Biochemist: Which surface of this Rhodocyclales glutaredoxin family protein does our 78-residue minibinder cover?

The target is: MAALRVLIHEWCHLCHDLLTDLAPVARELELSVEVVDLAGEPELEARWGEFVPVVMAGDKALCHYHLDADAVRAHFRNFR

The starting binder is: GLEEIVEEIKARPHKYAKKLFNAAIEVAEKEAPEYLEIFEELREIAYYYSSRAAQYRLIAYIEEDEKLLKKVIEKFLN

In silico complex, binder last:
């Protein structure tokens, strides 16, 4: 099962909104979602902290701040 | 020391943001009501956008008032 990682800060309204919006899209595409709290990830915090929340597929950021469902669908279209 | 605690907070803003704002607002409610409105506005921005800039503005306010700074950090540690 292919996976998404979502980089968040715990105290973050946009992060919770994005995760809420992502749930049906991830279910539609049969993707698992791993939530990564950057408070415990100093290297990721340094690189991505200003862009949180970030939807990642592997090392590629698909969107940030607000969910771009079309970008997510497009990325996984090649997985059939 | 006090300075070391402030530097740690500044170094990891997102780790400490909720706790710092809650402490600052509690102190403002009880002892410094002139700051309450701006601290609450900054908290909303910090929470909604995960904004470290809002947190640094809060810190600037409390750093300008040594008595306020000491009380906020005391509350933050408890």

Structural biologist: Mainly the target loop containing H9, W11, C12 and H13, plus L14 and E50 on helices. These structures and binding effects are model predictions, so experiments might show something different.

Biochemist: Each design modifies the best so far, our reference, and substitution positions are always the binder's. What about Y to Q at position 47?

Structural biologist: Binder Y47 rests against target W11, C12 and H13, sharing a backbone hydrogen bond with H13. Predicted binding is much weaker, with no reliable placement on the target. Glutamine probably cannot replace the ring's broad packing surface.

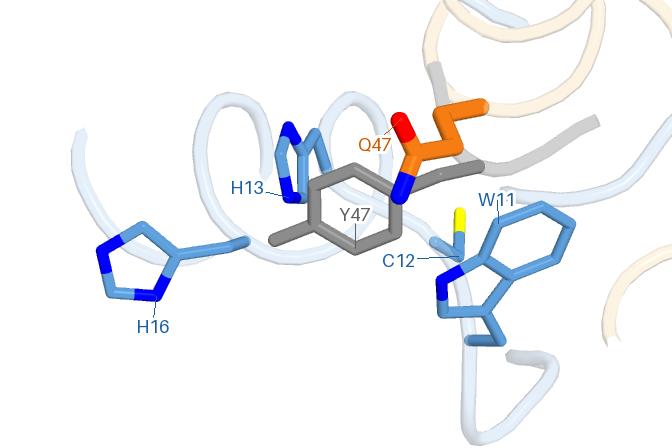
Y to Q at position 47, with the old side chain gray, the new orange, and target W11, C12, H13 and H16 blue. The close-ups each come from a single predicted structure, whose polar contacts are dashed; the text follows the consensus of the predictions, so the two can differ.

Biochemist: And H to Y at position 14, K to Q at 18 and S to D at 50?

Structural biologist: Binder H14 touches target H9, and binder K18 target W11; binder S50 hydrogen-bonds to target H9 and touches C12. The design badly underperforms in silico. Its placement is uncertain, and no substitution can be singled out.

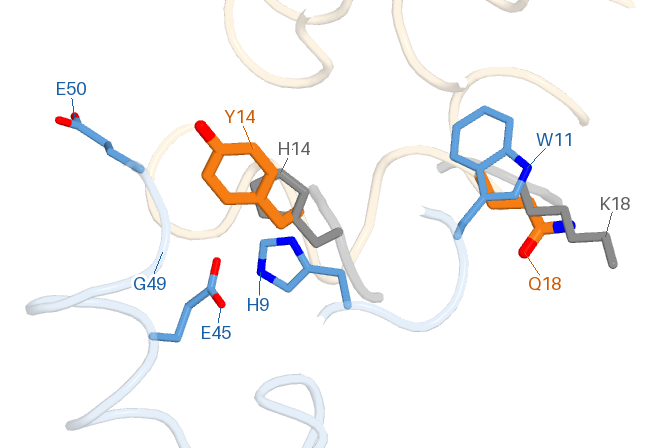
H to Y at position 14 and K to Q at 18, near target H9 and W11.

Biochemist: What does S to Q at position 50 do, beside target H9 and C12?

Structural biologist: It brings a large predicted loss and no dependable pose. Glutamine may be too long for this binder loop.

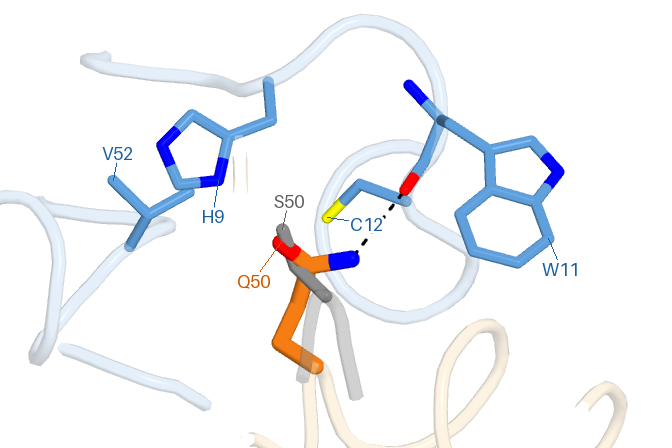
S to Q at position 50, near target H9 and C12.

Biochemist: Suppose we combine H to T at position 14, S to Y at 50 and R to H at 52?

Structural biologist: The first two originals contact target H9, while binder R52 forms a salt bridge with target E50. Predicted binding weakens sharply. New contacts are unclear, though losing that charge pair may contribute.

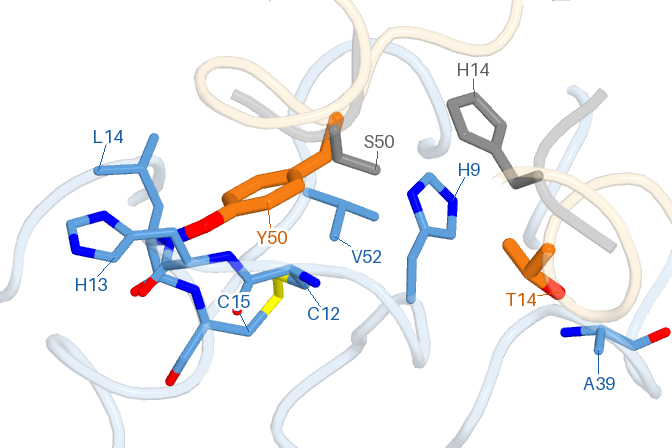
S to Y at position 50 and H to T at 14, near target H9 and C12.

Biochemist: How about H to Y at position 14, Y to Q at 47 and S to M at 51?

Structural biologist: Binder H14 and Y47 touch the target loop; S51 has no steady partner. This is predicted to be very harmful, leaving no trustworthy pose. Glutamine at 47 could suffice, given its effect alone.

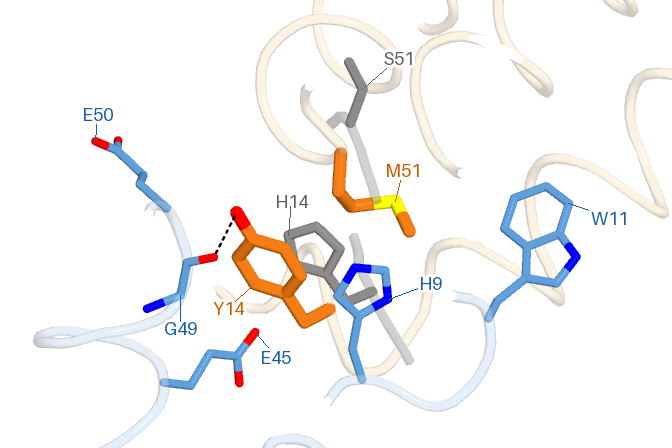
H to Y at position 14 and S to M at 51, near target H9 and E50.

Biochemist: And S to I at position 50, replacing the hydrogen-bond partner of target H9?

Structural biologist: Predicted binding is far weaker, and the arrangement uncertain. A branched side chain without a hydroxyl probably fits poorly here.

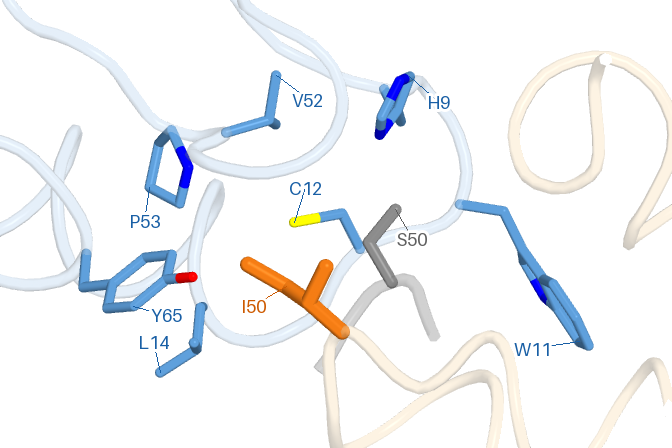
S to I at position 50, near target H9, C12 and V52.

Biochemist: What about F to K at position 21, Y to N at 48 and Y to F at 49?

Structural biologist: Binder F21 meets target W11, Y48 lies against target H13 and L14, and Y49 grazes target L14. The predicted loss is large, with no settled pose. Removing two contacting rings is a plausible cause.

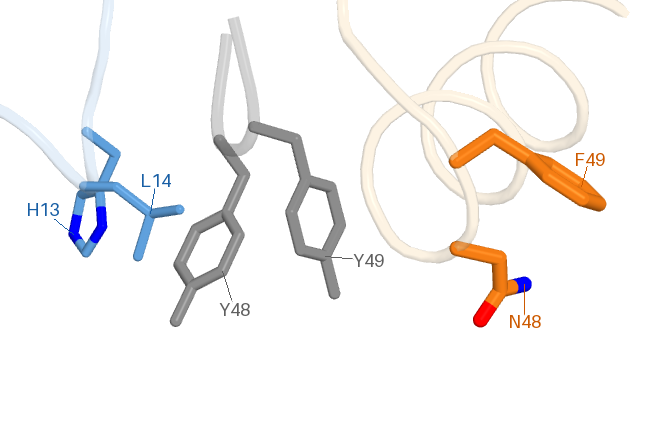
Y to N at position 48 and Y to F at 49, overlaid on the reference pose beside target H13 and L14.

Biochemist: And K to I at position 18, where lysine leans on target W11?

Structural biologist: It underperforms severely in silico and cannot be placed reliably. Isoleucine may lack lysine's flexible reach, or the charge may matter.

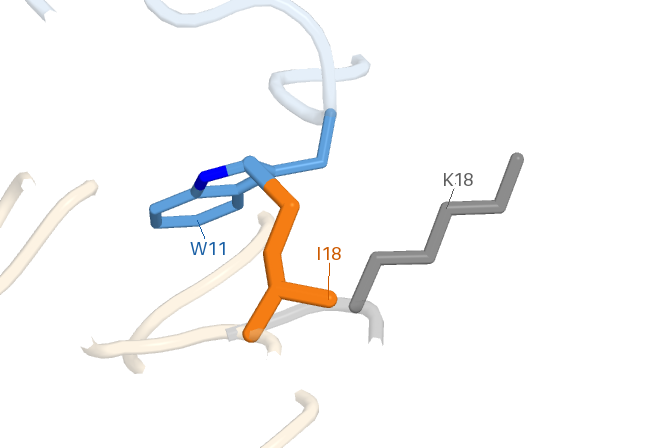
K to I at position 18, beside target W11.

Biochemist: What happens with S to G at position 50, next to target H9 and C12?

Structural biologist: Predicted binding is weaker, though less drastically than with glutamine or isoleucine. The pose is uncertain; glycine perhaps avoids crowding but still sacrifices the hydroxyl.

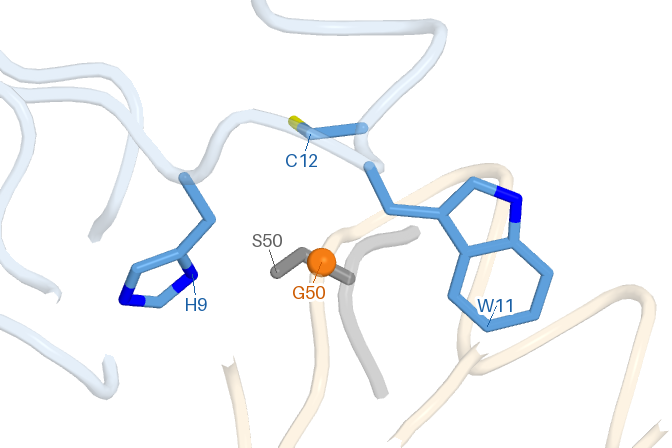
S to G at position 50, near target H9, W11 and C12.

Biochemist: And H to F at position 14, where histidine touches target H9?

Structural biologist: Predicted binding is stronger, making this the reference. Phenylalanine keeps target H9 and reaches E45, G49 and E50, probably filling that space better with its larger, nonpolar ring. Binder R12 gains a salt bridge to target E45 and a hydrogen bond to the A39 backbone, while binder Y49 gains a backbone hydrogen bond to target Y65. Binder Y48 loses its backbone bond to target L14, and binder S50 trades target H9 and C12 for E50 and V52.

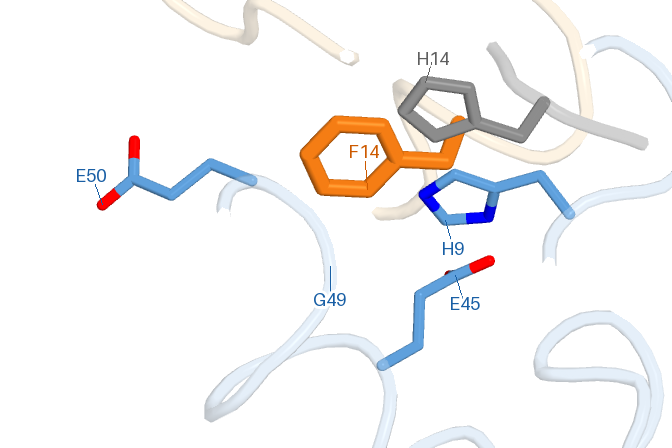
H to F at position 14, among target H9, E45, G49 and E50.

Biochemist: From there, what about K to E at position 18, Y to G at 47 and S to G at 50?

Structural biologist: Binder K18 and Y47 touch target W11, and S50 hydrogen-bonds to the backbone of target V52. A large predicted loss follows, without a credible pose. The glycines may strip contacts and loosen the backbone, and the charge reversal could contribute.

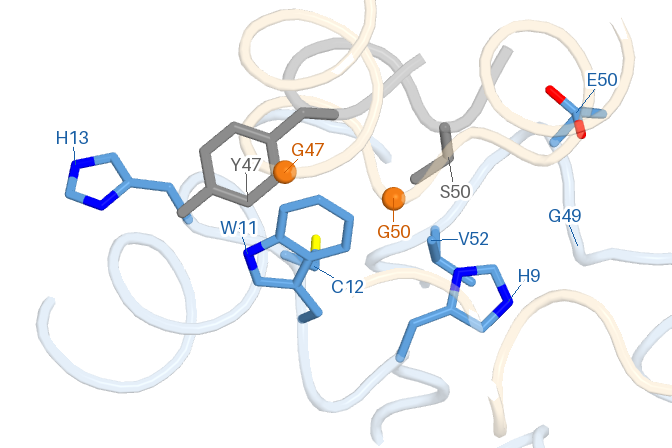
S to G at position 50 and Y to G at 47, near target W11, H13 and V52.

Biochemist: And F to Y at position 14, F to H at 21 and A to V at 46?

Structural biologist: Binder F14 sits among target H9, E45, G49 and E50; binder F21 and A46 touch target W11. This design greatly outperforms in silico and becomes the reference.

Tyrosine keeps those partners and adds packing and a backbone hydrogen bond with target W11. Valine still touches that tryptophan, whereas binder H21, K18 and R43 do not, and binder Y47 leaves target C12. Binder K18 now pairs with target E10, and binder K15 gains a backbone hydrogen bond to target E45. Tyrosine's hydroxyl and valine's extra bulk may improve the fit, but their effects cannot be separated from histidine's.

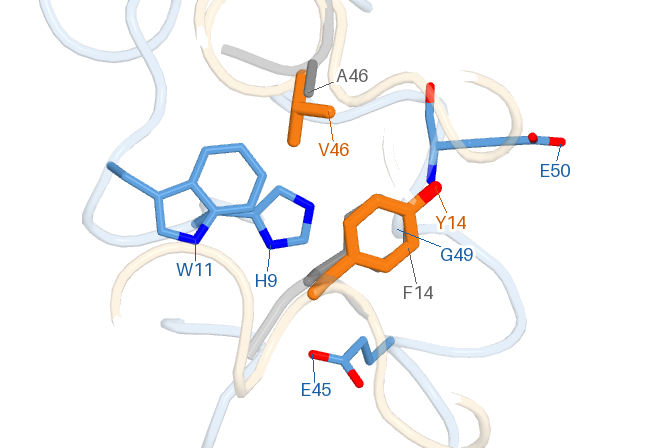
F to Y at position 14 and A to V at 46, near target H9, W11 and E45.

Biochemist: What does R to S at position 12 do?

Structural biologist: The arginine contacts target A39, P42 and E45. Replacing it is predicted to be very harmful. Serine makes no lasting contact, and binder Y14 loses its hydrogen bond to target W11. Arginine's reach and charge probably anchor this edge.

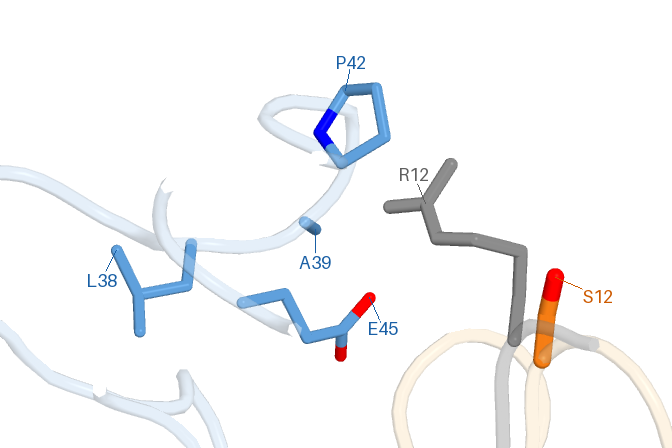
R to S at position 12, near target A39, P42 and E45.

Biochemist: And R to H at position 12, K to A at 15 and Y to W at 49?

Structural biologist: Binder R12 and K15 engage target E45, and Y49 bonds to target Y65. Predicted binding is much weaker, with placement unresolved. Histidine, like serine, may fail to sustain the salt bridge, though it isn't isolated here.

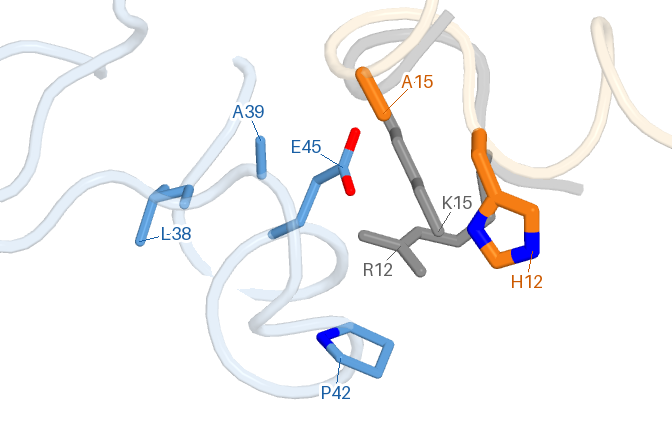
R to H at position 12 and K to A at 15, near target A39 and E45.

Biochemist: How about Y to D at position 14, Y to F at 47 and Y to M at 49?

Structural biologist: The first two tyrosines touch target W11, the third target Y65. The result is a large predicted loss with no reliable geometry. Among other possibilities, target E45 and E50 could repel aspartate.

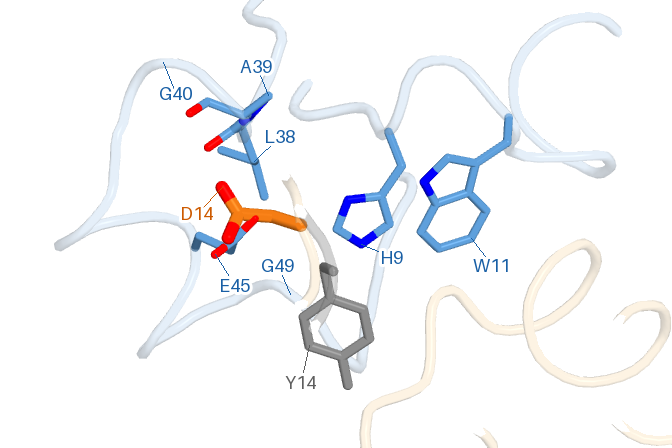
Y to D at position 14, overlaid on the reference pose near target H9, W11 and E45.

Biochemist: And Y to M at position 48, where tyrosine covers target H13 and L14?

Structural biologist: That alone greatly underperforms in silico. New contacts are uncertain, but flexible methionine probably covers this patch less well than a flat ring.

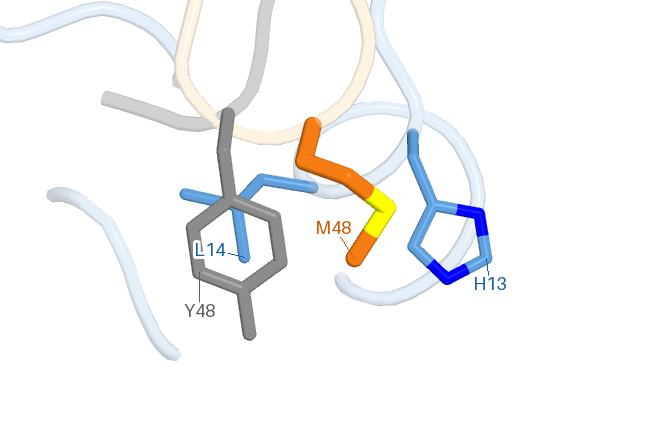
Y to M at position 48, beside target H13 and L14.

Biochemist: Suppose we make Y to R at position 14, K to W at 15 and Y to F at 48?

Structural biologist: Binder Y14 and K15 both contact target E45, and Y48 covers target H13 and L14. The combination is predicted to be highly harmful. Without a dependable pose, contacts cannot explain why.

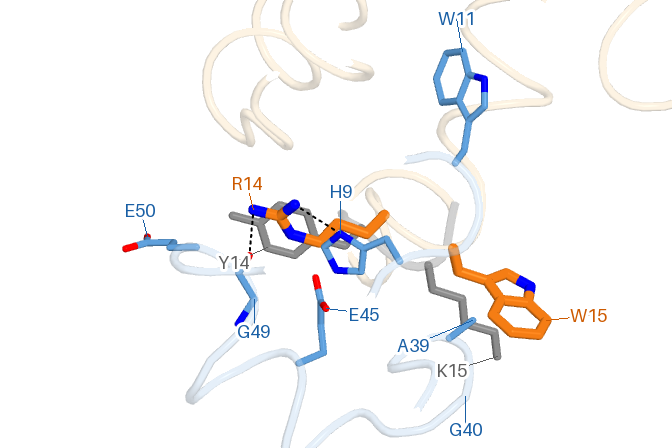
Y to R at position 14 and K to W at 15, near target W11 and E45.

Biochemist: And S to R at position 50, where serine contacts target E50 and V52?

Structural biologist: Predicted binding falls steeply despite the nearby negative charge, and no clear pose emerges. Limited room would fit the other bulky replacements here.

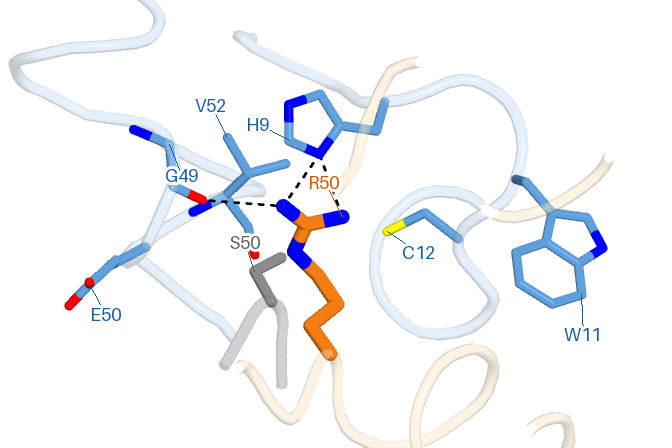
S to R at position 50, near target E50 and V52.

Biochemist: What about Y to K at position 14, K to Q at 18 and Y to V at 48?

Structural biologist: Binder Y14 spans target W11 and E45, K18 pairs with target E10, and Y48 covers target H13 and L14. The predicted loss is large and the placement doubtful, plausibly because two rings and a salt bridge go together.

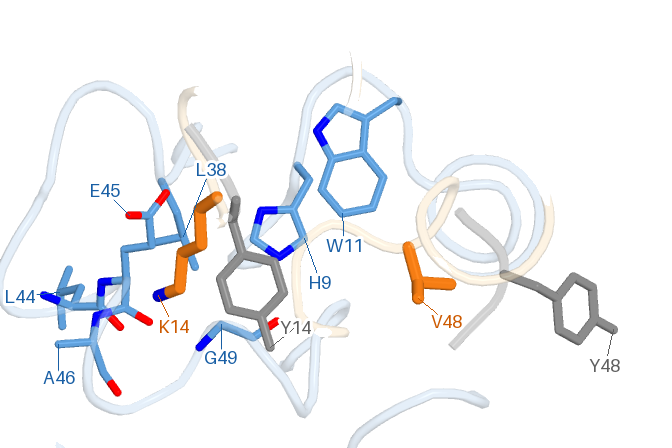
Y to K at position 14 and Y to V at 48, overlaid on the reference pose near target H9, W11 and E45.

Biochemist: Which design comes out best?

Structural biologist: The one carrying H to Y at position 14, F to H at 21 and A to V at 46. Its predicted binding is far stronger than the start's, with a confidently modelled interface.

Its sequence is: GLEEIVEEIKARPYKYAKKLHNAAIEVAEKEAPEYLEIFEELREIVYYYSSRAAQYRLIAYIEEDEKLLKKVIEKFLN

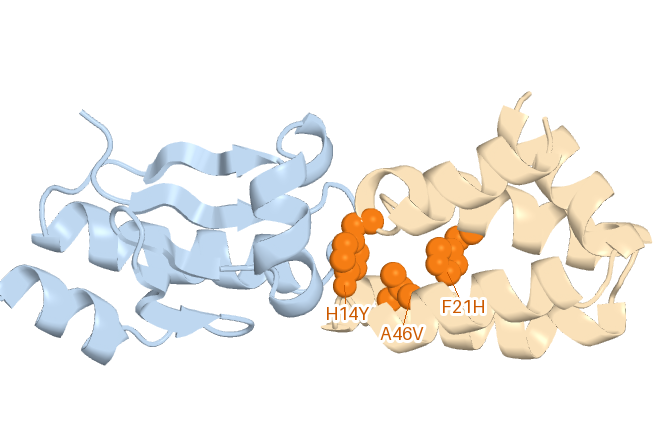
The whole complex, with the target pale blue, the binder pale orange and side chains differing from the start as orange spheres.

Biochemist: So what does this target want from a binder?

Structural biologist: The predictions favor phenylalanine or tyrosine at position 14, between target H9 and the helix bearing E45; tyrosine's support comes only alongside binder H21 and V46. They favor small nonpolar residues at 17 and 46 against target W11, and tyrosines at 47 and 48 over target W11, H13 and L14. Around these, positively charged binder R12, K18 and R52 meet target E45, E10 and E50, respectively, while position 50 suits small, polar serine. The predictions argue against bulk or glycine at 50, removing the rings at 47 or 48, and short, uncharged replacements at 12 or 18.